User: The target is a hemerythrin domain-containing protein from Thermomonas, and the binder is an 89-residue minibinder.

Target: MNTSRIKSDHDALYASMGELRRLVQADVAGNAEALFAELKKLDATIKLHLAIEDRMLYPALASASDPQVAAVGKRFQHEMGGLAAAYGDFASRWDSAMRIAAAPGPFQREALGLLDALHARIQHEDLELLPLAEAL

Starting binder: LSYYQELFKNLKEYFEPAKDFLNAVRKGGRSTSSGKDLKDVKNSKKALKIFLELLLEEVLKAKRESGGEVPEKDFDKLEKQLKDVIKSI

The two are predicted to dock like this:
Amino acid sequence: MNTSRIKSDHDALYASMGELRRLVQADVAGNAEALFAELKKLDATIKLHLAIEDRMLYPALASASDPQVAAVGKRFQHEMGGLAAAYGDFASRWDSAMRIAAAPGPFQREALGLLDALHARIQHEDLELLPLAEAL
Amino acid sequence: LSYYQELFKNLKEYFEPAKDFLNAVRKGGRSTSSGKDLKDVKNSKKALKIFLELLLEEVLKAKRESGGEVPEKDFDKLEKQLKDVIKSI
Repeated sequence: MNTSRIKSDHDALYASMGELRRLVQADVAGNAEALFAELKKLDATIKLHLAIEDRMLYPALASASDPQVAAVGKRFQHEMGGLAAAYGDFASRWDSAMRIAAAPGPFQREALGLLDALHARIQHEDLELLPLAEAL
Repeated sequence: LSYYQELFKNLKEYFEPAKDFLNAVRKGGRSTSSGKDLKDVKNSKKALKIFLELLLEEVLKAKRESGGEVPEKDFDKLEKQLKDVIKSI
């Protein structure tokens, strides 16, 4: 399977998540416009990226004839499910710089939690899942 | 690129591997394999249809929201291509 699009997405997502983390940890209220702009950059990629993984990549691996590959695919389906919905809920709550600036504490806690979950998912994919997908 | 131009590019680029995957699923479903392979083909088509319906919803949303940053005819062409593939599943 050709994984080049997913790897390219991971590079872009790492960059955007890194910038979001720096802004959140520095000053949420003062950085609300920059935070929202960076969230819009993330949004252009993340929803579709998670959907292609959830709907195509993980099911393809889970259906592989090699039982080791199938077990990895099923584990990722089980463990990584729900992140797309969590992102959607987060994005709908924080849909403007004004909303971010009005509630910097809740935004910071929710953003850092989401960024931690996204980072962990991408790292596990890079280390375990993508090498197996390439061998298909 | 603007946000909507980049989003449109991504929508098109995700559609290409989805078409390739559908072709692979159809090719595997024509083999003389066991009933397990037929179940796997049905599940793969169902998952692919759900993903393509998500892409279509994102195309329609982007068309409504883009404010002309991407020509409507470009969205309309992608919409038609997605609908045709979904209908074929």

Where do they meet?

Model: Binder helices 1 and 2 cover a helical face where the target's hydrophobic Leu48, Ile52 and Met56 lie among charged residues. All structures and binding effects here are predictions and may be mistaken.

User: What happens with binder mutations tyrosine 3 to isoleucine and glutamate 58 to lysine?

Model: Tyr3, in helix 1, hydrogen-bonds to target Asp43; Glu58, in helix 2, forms a salt bridge with target Lys47. Computed binding goes down, and the pose becomes uncertain. Losing either interaction could be responsible.

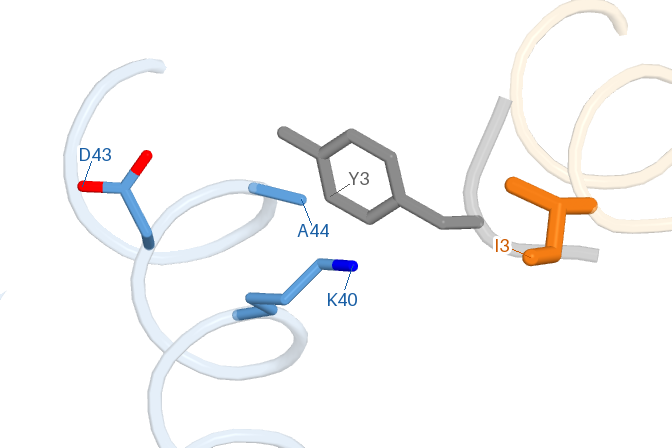
Tyrosine 3 (gray) to isoleucine (orange), with target Lys40, Asp43 and Ala44 in blue. These views use one predicted model apiece and draw its polar contacts as dashes; the description keeps to bonds found in a majority of the models.

User: Leucine 54 to tyrosine?

Model: Leu54, in helix 2, grazes target Ala51. The variant outperforms the start in silico and becomes the best design so far. Tyr54 rests against target Ala51 and Arg55, its ring probably covering more surface.

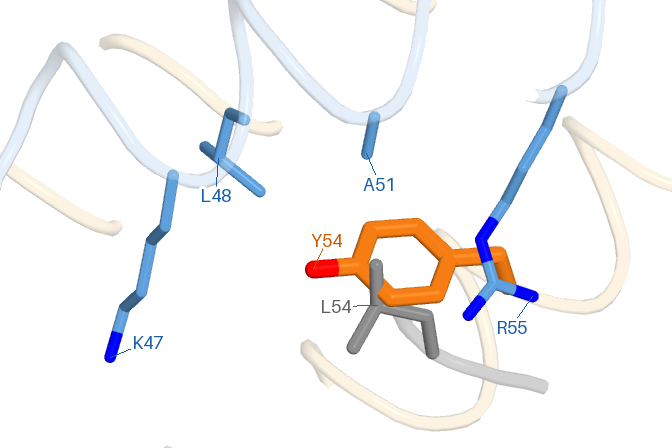
Leucine 54 to tyrosine, with target Ala51 and Arg55.

User: Lysine 36 to valine?

Model: Lys36, in helix 2, touches Ser65 in a target loop. Predicted binding is unchanged, so lysine stays. Valine meets target Leu136 instead, perhaps an even trade.

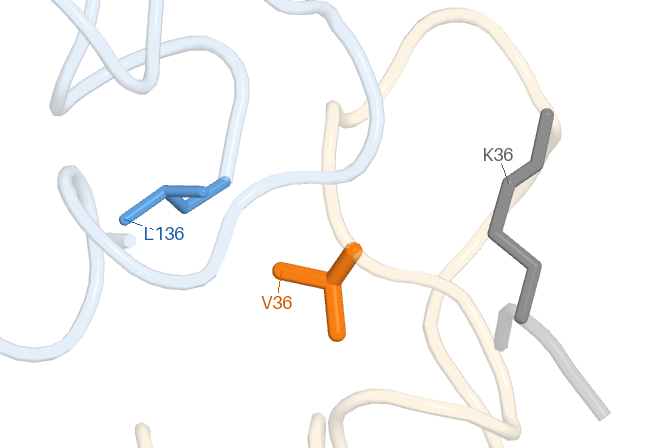
Lysine 36 to valine near target Leu136, with the old binder overlaid on the new pose.

User: Leucine 11 to alanine with leucine 55 to arginine?

Model: Leu11, in helix 1, lies against target Leu48, which Leu55 brushes from helix 2. The pair is predicted to be very damaging. No reliable pose emerges; lost packing, a charge near hydrophobic surface, or both may be to blame.

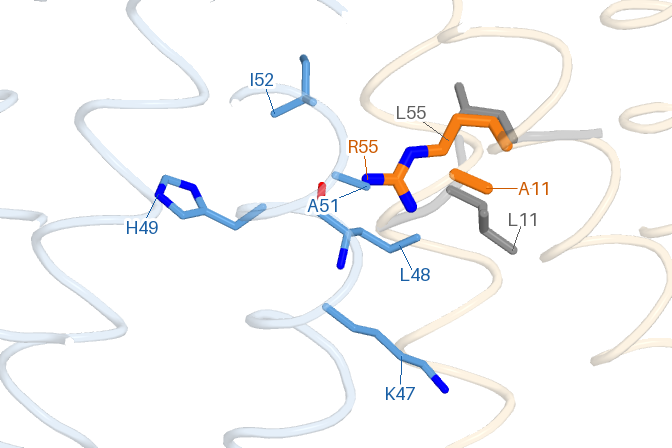
Leucine 11 to alanine and leucine 55 to arginine, overlaid on the earlier pose near target Leu48.

User: Tyrosine 14 to threonine?

Model: Tyr14, in helix 1, contacts target Arg5, Leu48 and Ile52, and hydrogen-bonds to target Asp9 and the His49 backbone. Predicted binding is weaker. The placement is uncertain, and threonine is probably too short to span these partners.

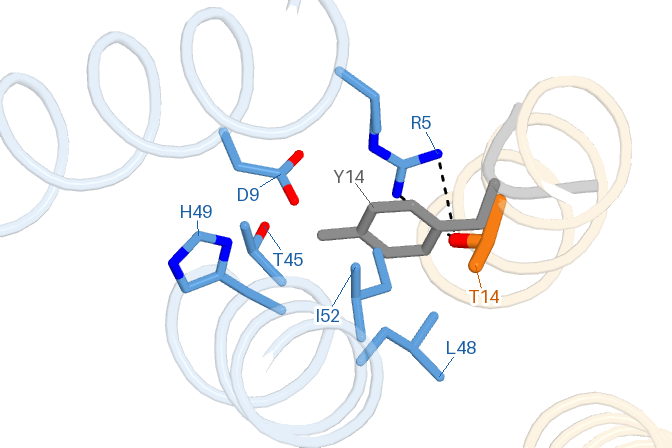
Tyrosine 14 to threonine, with target Asp9, Leu48 and His49.

User: Phenylalanine 51 to tryptophan?

Model: Phe51, in helix 2, sits against target Ala51, Ile52, Arg55 and Met56. This variant underperforms in silico. Tryptophan loses target Arg55, and binder Tyr14 loses packing against target His49, suggesting that the larger ring disturbs the fit.

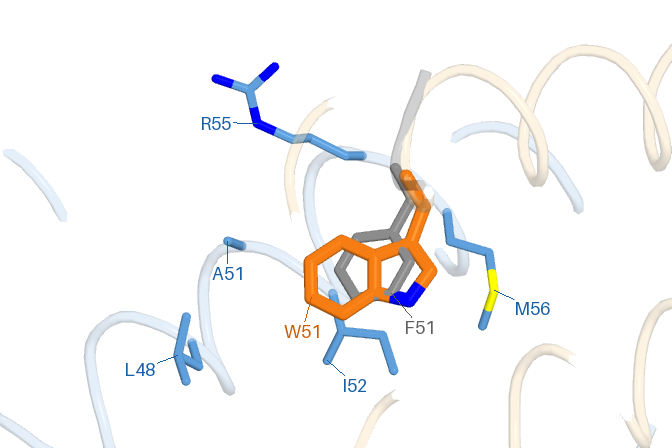
Phenylalanine 51 to tryptophan, with target Ile52, Arg55 and Met56.

User: Leucine 55 to glutamate?

Model: Leu55 only skims target Leu48. The mutation is predicted to be tolerated, but is not kept. Glutamate finds no lasting partner, so the leucine's light contact seems dispensable.

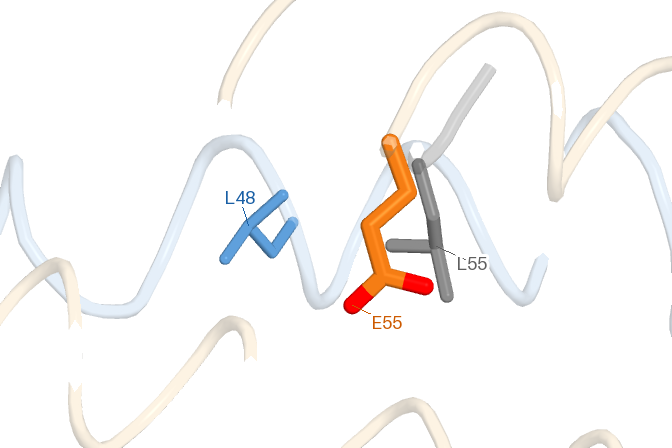
Leucine 55 to glutamate, with target Leu48.

User: Leucine 7 to isoleucine?

Model: Leu7, in helix 1, leans on target Leu48. Computed binding holds level, and leucine stays. Isoleucine touches target Ala44 instead, possibly an equivalent nonpolar contact.

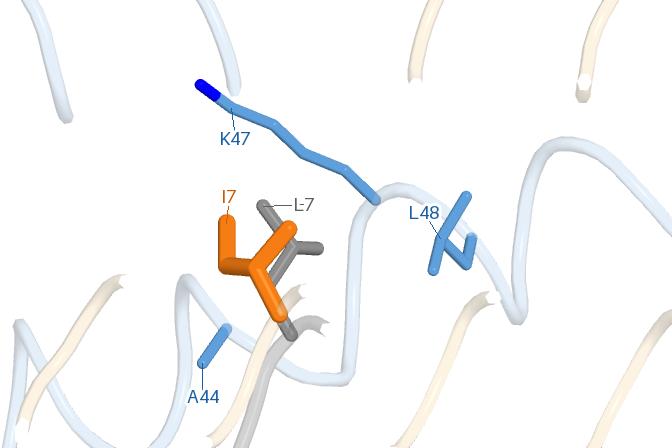
Leucine 7 to isoleucine, with target Ala44 and Leu48.

User: Tyrosine 3 to isoleucine with asparagine 43 to glycine?

Model: Tyr3 now hydrogen-bonds to target Asp43 and Lys47, while binder Asn43, in helix 2, touches target Ser63. By the model, the variant is less likely to bind. Its pose is unresolved. Isoleucine lacks the hydroxyl and glycine may loosen the helix, but neither effect is isolated.

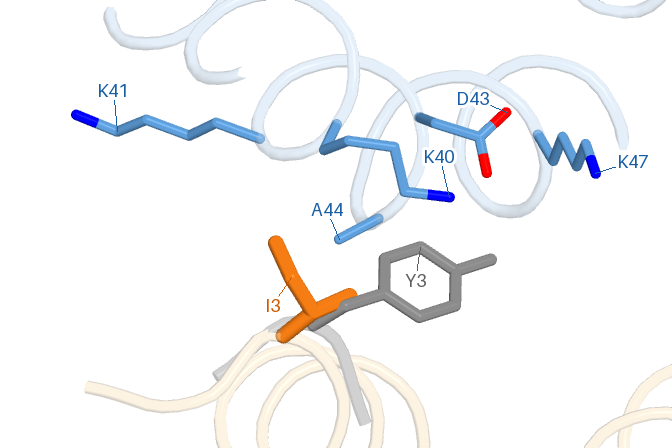
Tyrosine 3 to isoleucine, with target Asp43 and Lys47.

User: Isoleucine 50 to serine?

Model: Ile50, in helix 2, hardly reaches target Arg55. Predicted binding is much stronger, making this the best design so far. Serine hydrogen-bonds to that arginine, whose charged tip probably suits a hydroxyl better than a hydrocarbon.

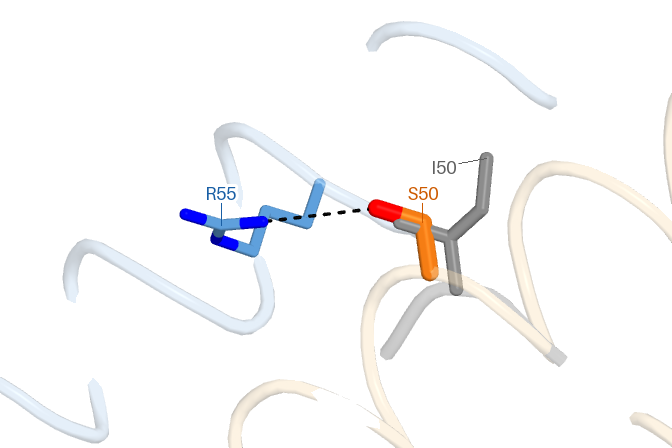
Isoleucine 50 to serine, with target Arg55.

User: Leucine 55 to isoleucine?

Model: Leu55 still just brushes target Leu48. Computed binding goes down sharply. Isoleucine makes the same faint contact, so the contacts do not explain the drop.

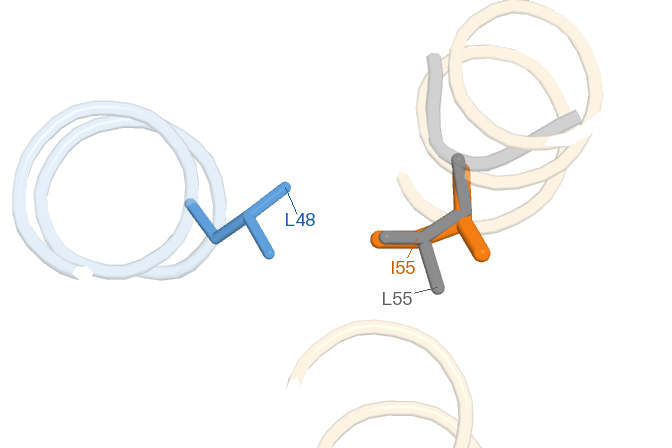
Leucine 55 to isoleucine, with target Leu48.

User: Proline 17 to glutamine?

Model: Pro17, in helix 1, rests on target Ile52. The variant performs about equally in silico, so proline stays. Glutamine keeps that contact, reaches target Arg5 and hydrogen-bonds to the target's Asn2 backbone, without evident benefit.

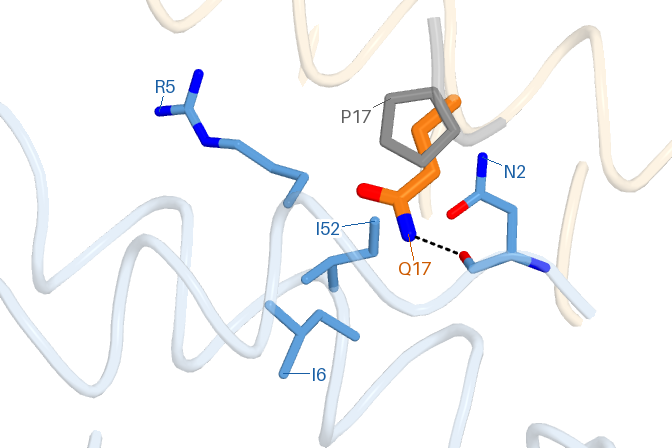
Proline 17 to glutamine, with target Asn2, Arg5 and Ile52.

User: The binder's leucine 48 to isoleucine?

Model: This helix 2 leucine grazes target Met56. The mutation is predicted to be advantageous and is carried forward. Isoleucine settles against that methionine, and binder Phe21 reaches target Leu136. Closer hydrophobic packing may outweigh the loss of binder Ser50's hydrogen bond.

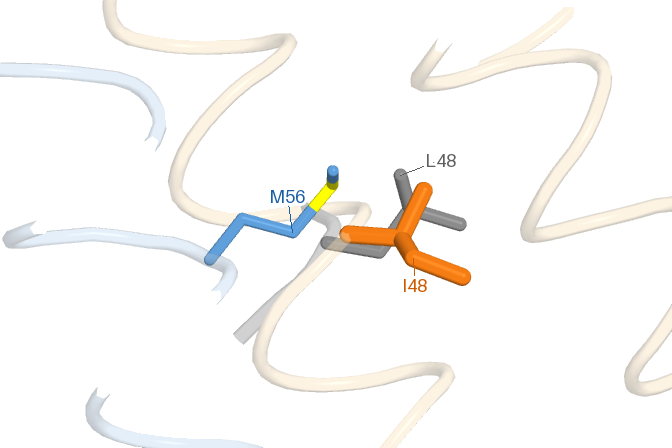
Leucine 48 to isoleucine, with target Met56.

User: Alanine 18 to isoleucine with alanine 47 to isoleucine?

Model: Ala18, in helix 1, skims target Met56; Ala47, in helix 2, contacts target Met56 and Ala60. Predicted binding is weaker. Both isoleucines reach the methionine, but binder Glu13 and Pro17 lose contacts, suggesting crowding by one or both.

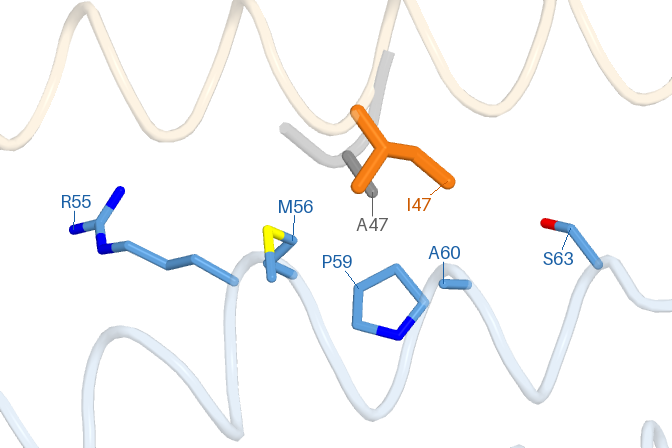
Alanine 47 to isoleucine, with target Met56, Pro59 and Ala60.

User: Glycine 28 to lysine with aspartate 40 to glutamate?

Model: Gly28, in helix 1, has no regular target partner; Asp40, in helix 2, hydrogen-bonds to target Ser65. The variant is more likely to bind, by the model, and becomes the best design so far. Glu40 keeps that bonding and adds target Ser63 and Ala64, while binder Ser50 regains its bond. Lys28 stays out of contact. Glutamate's reach or a steadier helix from lysine could each contribute.

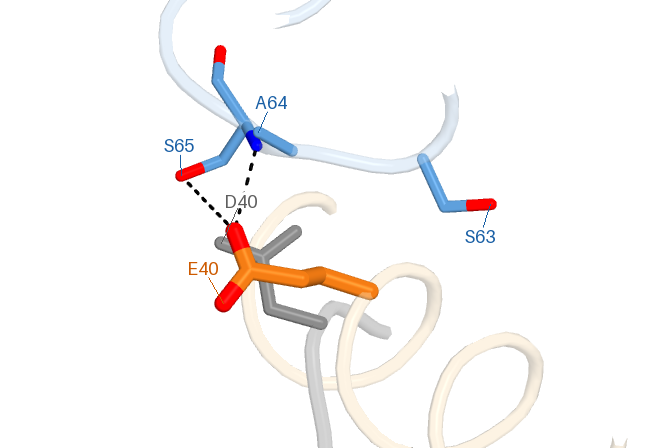
Aspartate 40 to glutamate, with target Ser63, Ala64 and Ser65.

User: Aspartate 37 to glutamine?

Model: Asp37, in helix 2, now hydrogen-bonds to target Ser65. Computed binding is about the same, so aspartate stays. Glutamine scarcely meets the serine, suggesting the bond matters little.

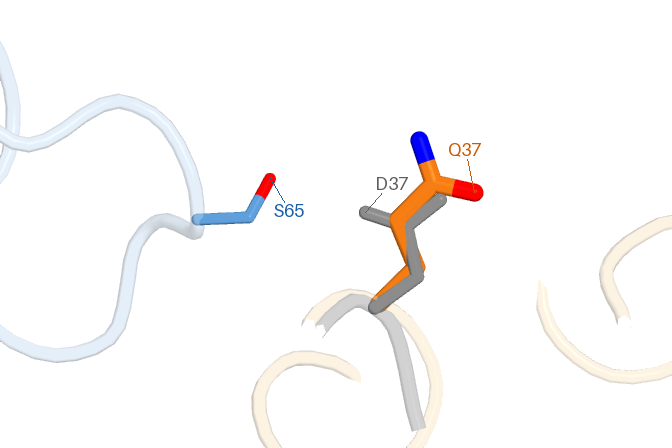
Aspartate 37 to glutamine, with target Ser65.

User: Tyrosine 54 to tryptophan?

Model: Tyr54 covers target Ala51 and Arg55. The mutation is predicted to be neutral and is not kept. Tryptophan retains both and adds target Leu48, so either ring appears sufficient.

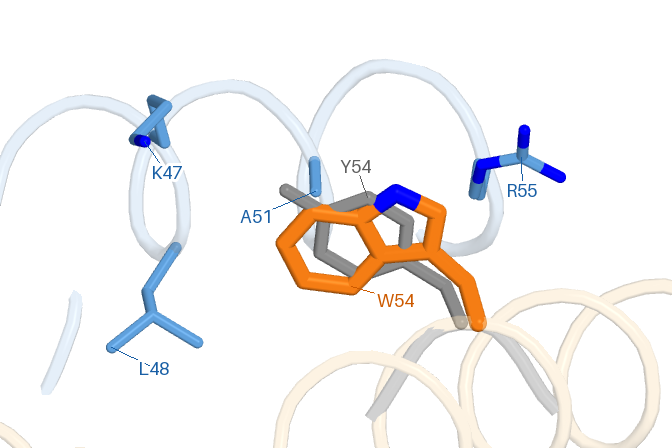
Tyrosine 54 to tryptophan, with target Leu48, Ala51 and Arg55.

User: Asparagine 10 to phenylalanine?

Model: Asn10, in helix 1, hydrogen-bonds to the target's Ala44 backbone. Predicted binding holds steady, and asparagine stays. The ring lies against that alanine while binder Tyr3 and Glu6 lose it, perhaps cancelling any gain.

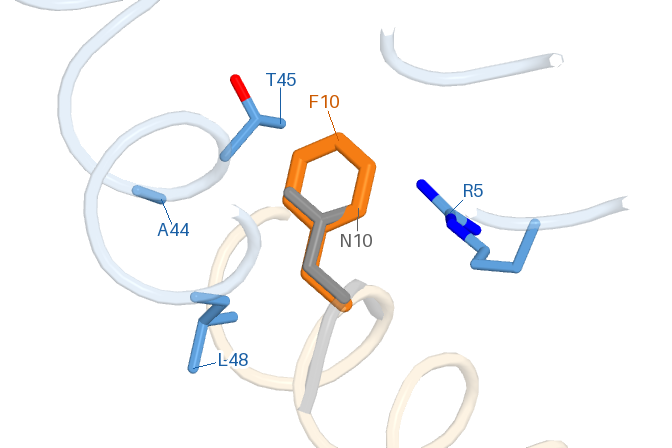
Asparagine 10 to phenylalanine, with target Ala44.

User: Aspartate 37 to tyrosine?

Model: Asp37 has its hydrogen bond to target Ser65. By the model, the variant is about as likely to bind, and it is not kept. Tyrosine rests against the serine, which bonds to binder Lys36's backbone instead, possibly compensating.

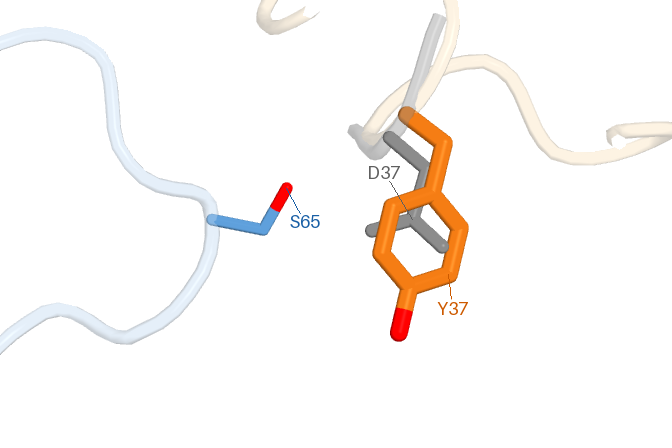
Aspartate 37 to tyrosine, with target Ser65.

User: Which design is best overall?

Model: It combines leucine 54 to tyrosine, isoleucine 50 to serine, leucine 48 to isoleucine, glycine 28 to lysine and aspartate 40 to glutamate. Its predicted binding is much stronger than the start's, with a confidently modelled interface.

Final binder: LSYYQELFKNLKEYFEPAKDFLNAVRKKGRSTSSGKDLKEVKNSKKAIKSFLEYLLEEVLKAKRESGGEVPEKDFDKLEKQLKDVIKSI

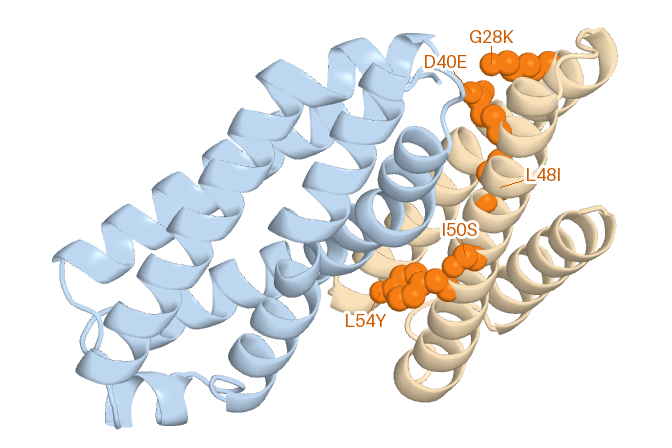
The final complex, with the target pale blue, the binder pale orange and side chains that differ from the start as orange spheres.

User: What does this target want from a binder?

Model: The predictions favor a closely fitted hydrophobic center: binder Leu11 and Tyr14 on target Leu48, and binder Phe21, Ala47, Ile48 and Phe51 around target Met56. Binder Tyr14 also offers its hydroxyl to target Asp9. Beside target Arg55, they favor a small polar residue at binder position 50 and an aromatic ring at 54. At the edges, binder Tyr3 bonds to target Asp43 and binder Glu40 to target Ser65, though neither position is mutated alone. Binder positions 7, 10, 17, 36 and 37 accept the substitutions tried.

The predictions disfavor threonine at binder position 14, tryptophan at 51 and especially isoleucine at 55. They also disfavor enlarging 18 and 47 together, pairing alanine at 11 with arginine at 55, and both variants that replace Tyr3. Extra bulk or extra contacts alone do not reliably raise computed binding.